# Reshaping a minibinder against a bacterial response regulator

The binder covered a patch of a bacterial response regulator made of a largely hydrophobic helix face, an acidic loop just before it, and a second loop with exposed backbone.

Target sequence: MGTKKILVVDDDPLTCELISKILEINGFETAIVTEHKKVLETTKNEQPDLILMDYHLGTTHGLEILQLVKAKPWGQDIPIIIASGIDRKSVVLDAGADAFLLKPFDWAELVAAVNDLLQE

Starting binder, 69 residues: MDYLERYRRLARESKDPRMVGRLLQMASQIESARRAIERAEEPDPRLLLLYSIMRELFAKLVARWRRQQ

This is the structural model for those sequences.
């Protein structure tokens, strides 16, 4: 029986640290990815219960990564939340994201979105 | 110190919308935590720790912004 693990994907290490600390104080384990090219490998290796991913990941968009994860047997059932500073909710949900968070969100909004998708 | 006011000053000087967004996100989280701490009769020690960590992260982000000027 394990603590739920959240993969935090953002190309800014300070943002990753902030989000990870918020999740950890709320009872989750976290793993961090700052490079978009490592998301698939890390998802396979860490087997997270949920991915929280920024829409902008350096030279690519989180929607490309979303589609790659959802195409894998080991990734297709992992809920994915996309976060963006611009309201992209309909676009990301149409692409297969499980939820959207508009920045700036407070820590309670983040935790609620994660809990809603990880309902037990 | 009001971190949203500090954000506004920095945002006027930056042309990097991603940096502006990071500053806003972090300032918003700091102010949200501060209000929760002030409203609580006995604040959760983990919330106090998180508040301290977030202020430290904000300082690091500001230091990085200053290198970009």

The binder's helix 3 lay along the target's L14, E17, L18, K21, I22 and I25. Its helix 2 reached the target's acidic D11 and D12 and the stretch from P104 to W107.

All structures and outcomes here came from computation, and none was measured in the lab. Each candidate was made from, and compared with, the best design so far, called the template. Changed positions always belong to the binder.

## 1. Q29→Y + R64→E

What Q29→Y + R64→E did to predicted binding was weaken it. Q29 had hydrogen-bonded to the backbone of the target's F105 and W107, whereas tyrosine only packed against the target's I22 and F105. The binder's S28 and S32 picked up backbone bonds, but position 64 lost its salt bridge to the target's D12. Either change could have been responsible.

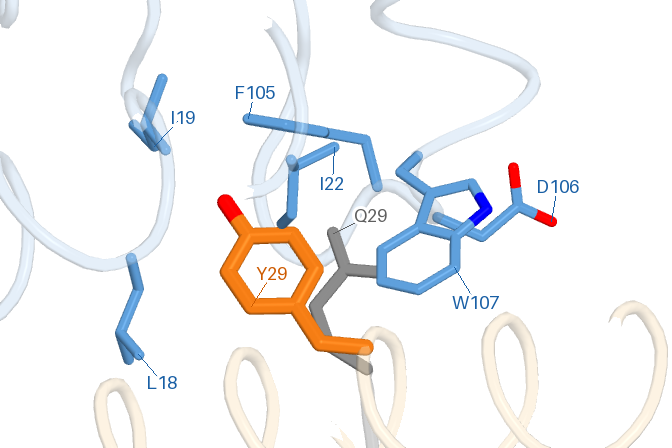
Q29→Y near the target's I22, F105 and W107, with the old side chain gray, the new one orange and target residues blue. Dashes in these pictures mark polar contacts in a single prediction; only those that persist from model to model count as bonds in the text.

## 2. R18→Q + L57→F

R18→Q + L57→F was likely very detrimental to binding, relative to the template. R18 had paired with the target's D11, and L57 had rested on the target's E17 and L18. The candidate could not be placed reliably, so the lost charge and the bulkier ring both remained suspects.

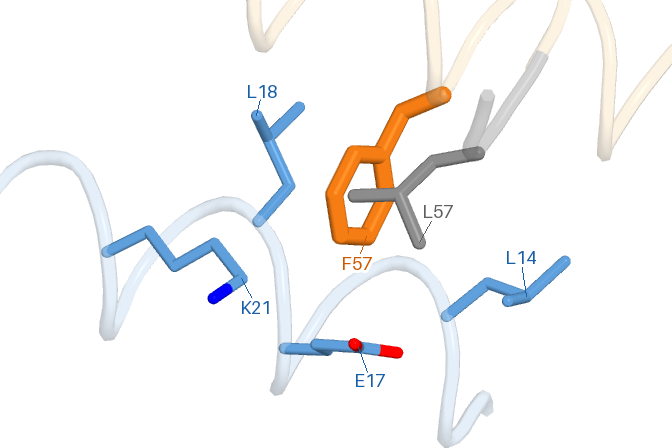
L57→F beside the target's L14, E17, L18 and K21.

## 3. Q29→N + R46→N

Q29→N + R46→N yielded a binder expected to grip the target far less firmly. Both side chains became shorter, one at the backbone of the target's F105 and W107, the other where arginine had lain against the target's I25. With no trustworthy model of the complex, contacts could not explain the drop.

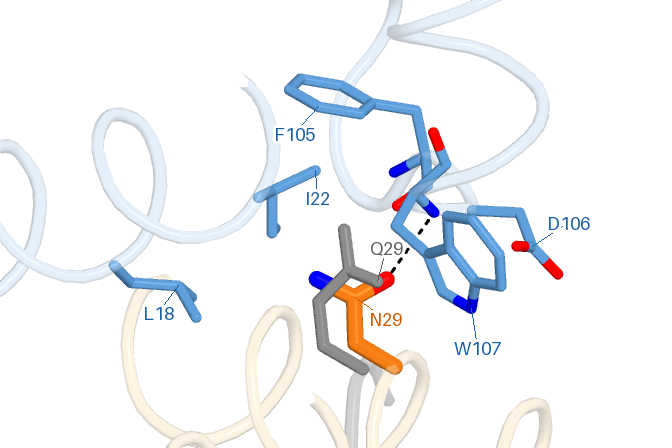
Q29→N near the target's F105, D106 and W107.

## 4. L50→I

The predicted effect of L50→I was to weaken binding sharply, and no dependable binding arrangement emerged. L50 had nestled among the target's K21, I22 and I25. Isoleucine is just as hydrophobic but branches closer to the backbone, which suggested that this site depended on shape.

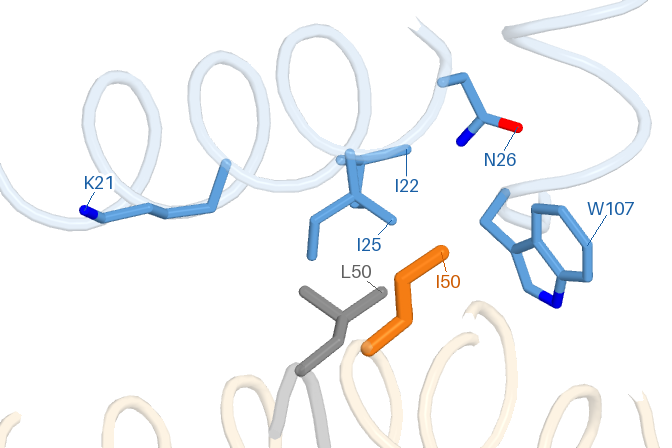
L50→I by the target's K21, I22 and I25.

## 5. M26→H

M26→H was likely highly beneficial for binding. Methionine had touched only the target's L18. Histidine kept that contact, reached the target's L14 and hydrogen-bonded to its T15. A compact ring with polar nitrogens plausibly suited a hydroxyl set among leucines. Nearby, the binder's L50 gained the target's W107, and M54 gained the target's I22. This candidate became the template.

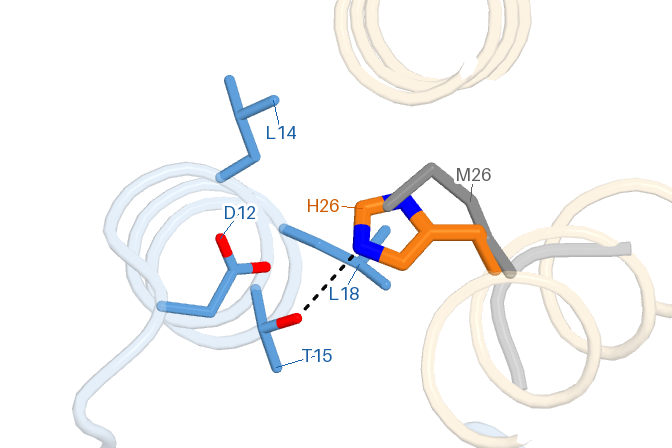
M26→H among the target's L14, T15 and L18.

## 6. Q25→W + L50→V

Q25→W + L50→V gave a binder modelled to hold the target much less firmly. Tryptophan gave up glutamine's bond to the target's F105 backbone and spread over the target's T15, L18, I19 and K103 to F105. Valine retained only the target's I25, losing K21, I22 and W107. That loss echoed candidate 4, although the tryptophan could also have hurt.

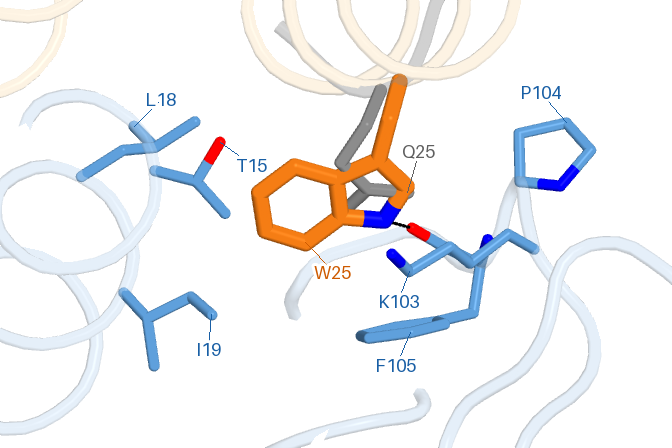
Q25→W near the target's T15, L18, I19 and K103 to F105.

## 7. Q25→L + Q29→N

What Q25→L + Q29→N did to computed binding was strengthen it. Leucine traded the bond to the target's F105 backbone for nonpolar contact with the target's L18, P104 and F105. Asparagine packed less widely than glutamine but kept the backbone bonds to the target's F105 and W107.

Both changes were carried forward, with the credit shared. Q29→N had also appeared in candidate 3, so its effect apparently depended on context, or R46→N had caused that decline.

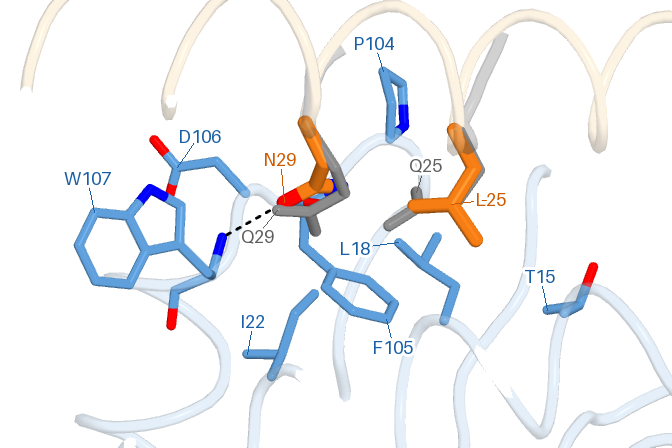
Q25→L + Q29→N by the target's L18, P104, F105 and W107.

## 8. L24→E

L24→E was likely detrimental to binding. Both side chains lay against the target's P104, so the contacts alone did not explain the result. A proline ring offers a carboxylate no hydrogen bond, and leucine was probably the better nonpolar cover.

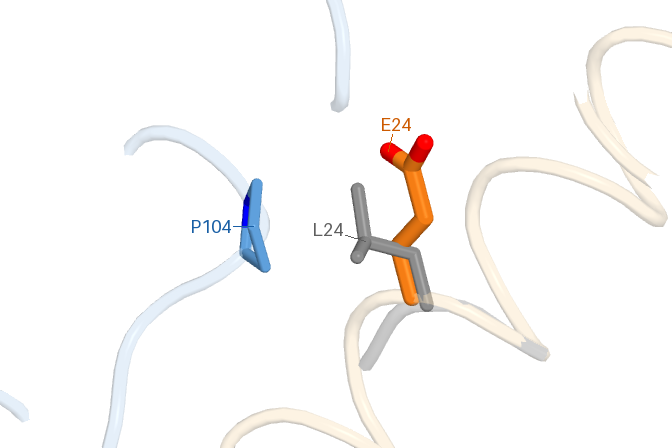
L24→E next to the target's P104.

## 9. S28→T + R64→E

S28→T + R64→E produced a binder predicted to grip more firmly. Serine had only grazed the target's P104, while threonine, with its extra methyl group, packed against it. The binder's L25 also reached the target's K103, and S32 settled against the target's D106.

E64 merely brushed the target's L14, giving up the salt bridge to D12, and the binder's R22 lost its bridge to the target's D11. Those bridges were apparently dispensable here. Better packing may have explained the gain, but neither change was tested alone. The pair entered the template.

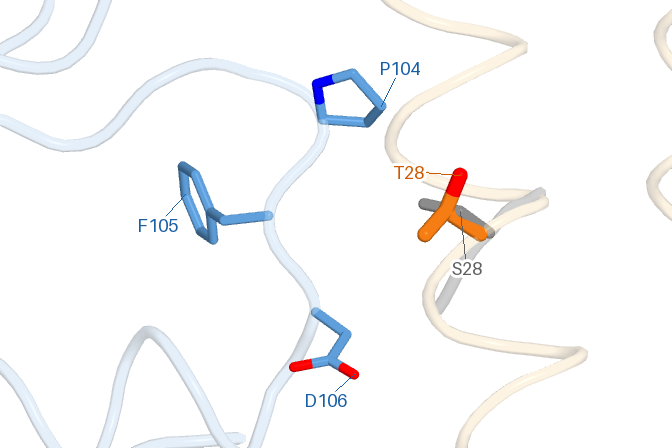
S28→T beside the target's P104, F105 and D106.

## 10. R18→K

What R18→K did to predicted binding was leave it about as it was. Lysine preserved the salt bridge to the target's D11, suggesting that either positive side chain could serve. The template kept arginine.

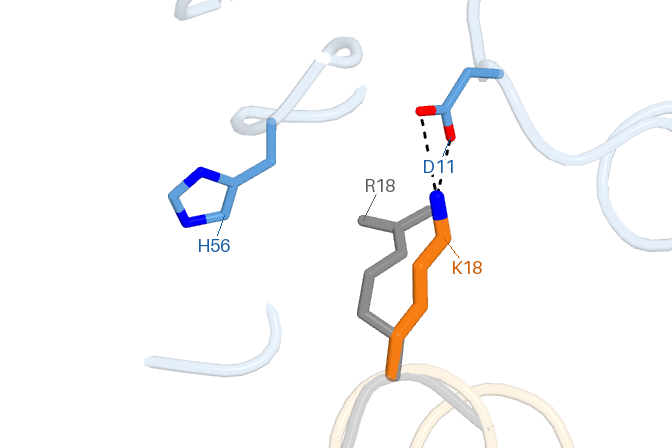
R18→K near the target's D11 and H56.

## 11. N29→Y + L50→Y

N29→Y + L50→Y was likely strongly detrimental to binding. Y29 spread onto the target's L18, I19 and I22 but lost the bond to its W107 backbone. Y50 exchanged the target's I22 for the target's E24, and the binder's S32 lost its bond to the target's D106. The larger rings may have disturbed a close fit despite touching more surface.

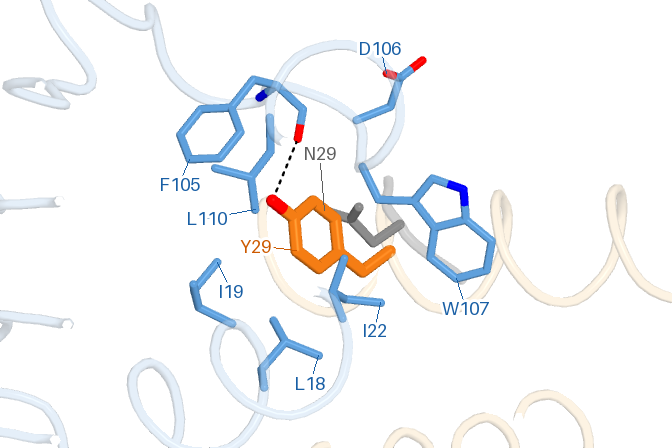
N29→Y among the target's L18, I19, I22 and F105 to W107.

## 12. R46→Y + L50→A

R46→Y + L50→A yielded a binder expected to hold on far less firmly, in a shifted position. Residue 46 left the target's I25 for the target's N26, W107, A108 and V111. Alanine touched only the target's W107, abandoning K21, I22 and I25. Removing leucine's bulk may have let the helix slide, or tyrosine may have drawn it away.

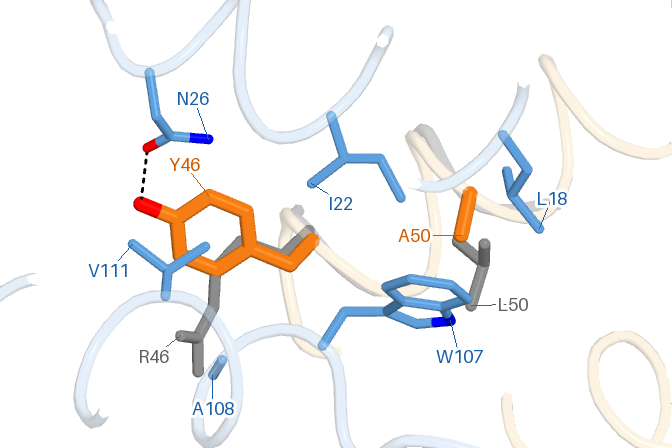
R46→Y + L50→A near the target's I22, N26, W107, A108 and V111, with the old binder laid onto the new pose.

## 13. R18→V + L57→M

The modelled effect of R18→V + L57→M was weaker binding. Valine could not replace the salt bridge to the target's D11, while methionine kept leucine's contacts with the target's E17 and L18. The binder's H26 and S32 also lost their bonds to the target's T15 and W107, respectively. The missing charge was a plausible cause, though it was not isolated.

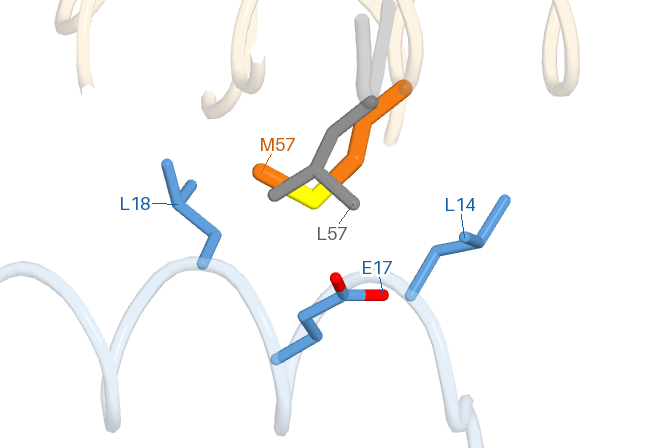
L57→M by the target's L14, E17 and L18.

## 14. N29→V + L57→N

N29→V + L57→N was likely very unfavorable for binding. Valine touched the target's L18 and I22, but its side chain could not bond to the backbone of F105 and W107. The binder's S32 lost its hydrogen bonds too. N57 bonded to the target's E17 and touched L14, yet uncovered L18. Each change seemed to put the wrong polarity at its site.

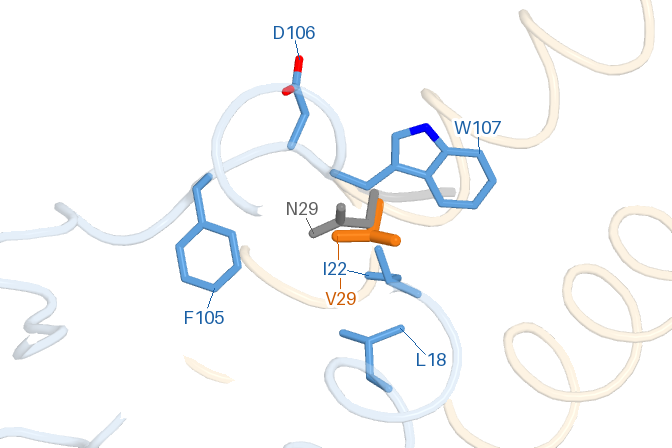
N29→V near the target's L18, I22, F105 and W107.

## 15. H26→N + R46→K

H26→N + R46→K gave a binder computed to grip less firmly. Asparagine lost histidine's contacts with the target's L14 and T15 and hardly reached the target's L18. Lysine still lay on the target's I25, as arginine had, making position 26 the likelier cause.

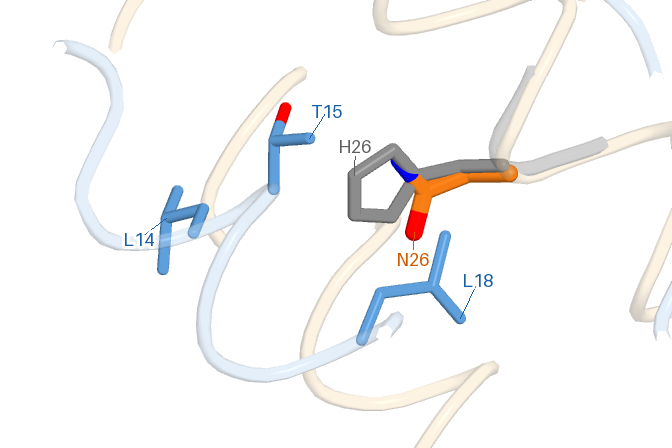
H26→N beside the target's L14, T15 and L18.

## 16. A33→L + M54→Y

What A33→L + M54→Y did to predicted binding was weaken it greatly. Leucine packed against the target's W107, which alanine had scarcely reached. Tyrosine stayed on the target's L18 and bonded to its backbone but lost the target's I22, while the binder's I53 left the target's K21. Added bulk at either position may have pushed the helices out of place.

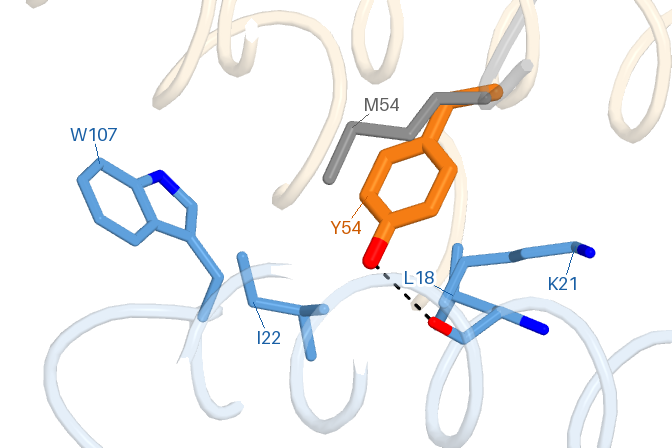
M54→Y near the target's L18, K21, I22 and W107.

## 17. N29→D

N29→D was likely severely detrimental to binding, and left no credible bound arrangement. Aspartate matches asparagine in size but cannot donate a side-chain hydrogen bond. It probably failed to satisfy the backbone around the target's F105 and W107, while bringing negative charge next to the target's D106.

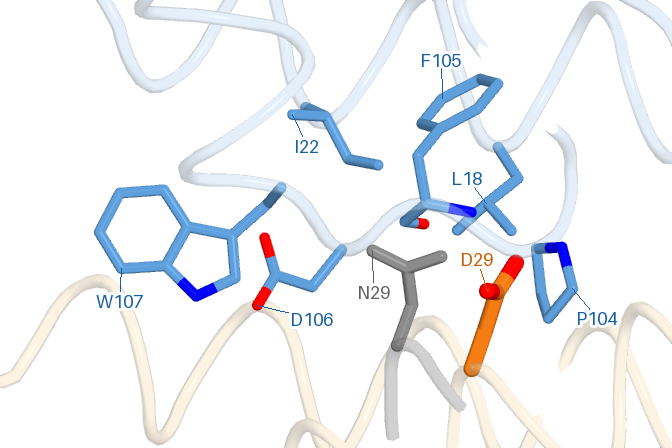
N29→D by the target's F105, D106 and W107.

## 18. H26→W + T28→N

H26→W + T28→N yielded a binder predicted to grip much less firmly. Tryptophan still covered the target's L14 and L18 but made no bond to T15. Asparagine stayed against the target's P104, though with a more polar side chain. The binder's L50 and M54 lost the target's K21 and I22, respectively, perhaps because the larger ring shifted the fit.

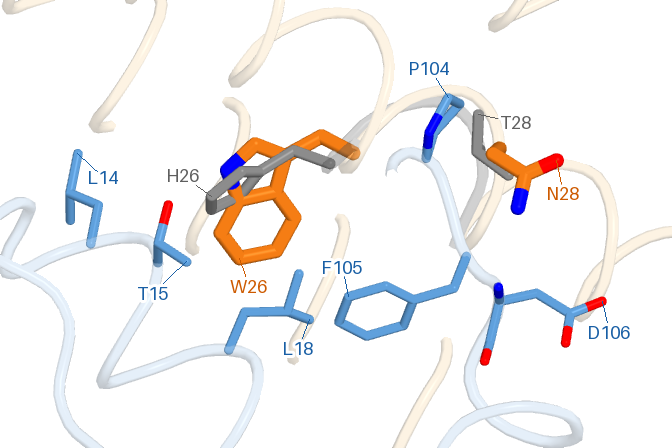
H26→W + T28→N near the target's L14, T15, L18 and P104.

## 19. N29→R + M54→K

The computed effect of N29→R + M54→K was a steep weakening of binding. Long, charged side chains replaced the amide at the target's F105 and W107 backbone and the methionine on the target's L18 and I22. Burying either charge could have been costly, but the placement was too uncertain to tell.

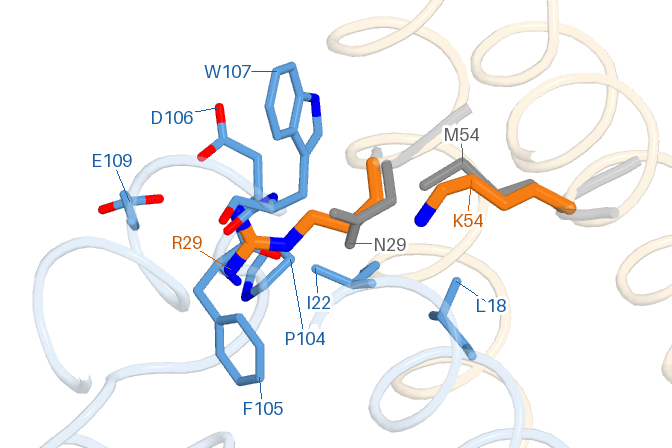
N29→R + M54→K near the target's L18, I22, F105 and W107, with the variant laid onto the earlier design's pose.

## The resulting design

The best design was candidate 9, carrying Q25→L + M26→H + S28→T + Q29→N + R64→E. Its interface was modelled with confidence, and it was predicted to bind far better than the starting binder.

Final sequence: MDYLERYRRLARESKDPRMVGRLLLHATNIESARRAIERAEEPDPRLLLLYSIMRELFAKLVAEWRRQQ

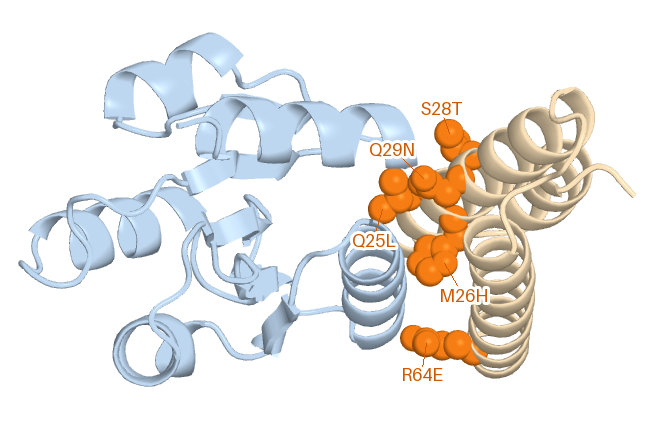
The final complex, with the target pale blue, the binder pale orange and the side chains that differ from the start as orange spheres.

## What this target wants from a binder

The predictions favored well-fitted nonpolar side chains along the target's helix: leucine at binder position 50 against K21, I22 and I25, methionine at 54 against L18 and I22, and leucine at 57 against E17 and L18. Around the target's P104, they favored the binder's L24, L25 and T28. Much of this evidence came from paired changes.

Among polar contacts, they favored histidine at binder position 26, bonding to the target's T15, and a neutral amide at 29 for the backbone of the target's F105 and W107, supported by the binder's S32. Arginine or lysine at binder position 18 suited the target's D11, and the binder's R22 paired with D12. The salt bridge from position 64 appeared expendable.

The predictions argued against negative charge at binder positions 24 and 29, and against every replacement tried for L50. Every candidate that introduced phenylalanine, tyrosine or tryptophan also fared worse, though always alongside another change. Matching shape and hydrogen bonding appeared to matter more than touching additional surface.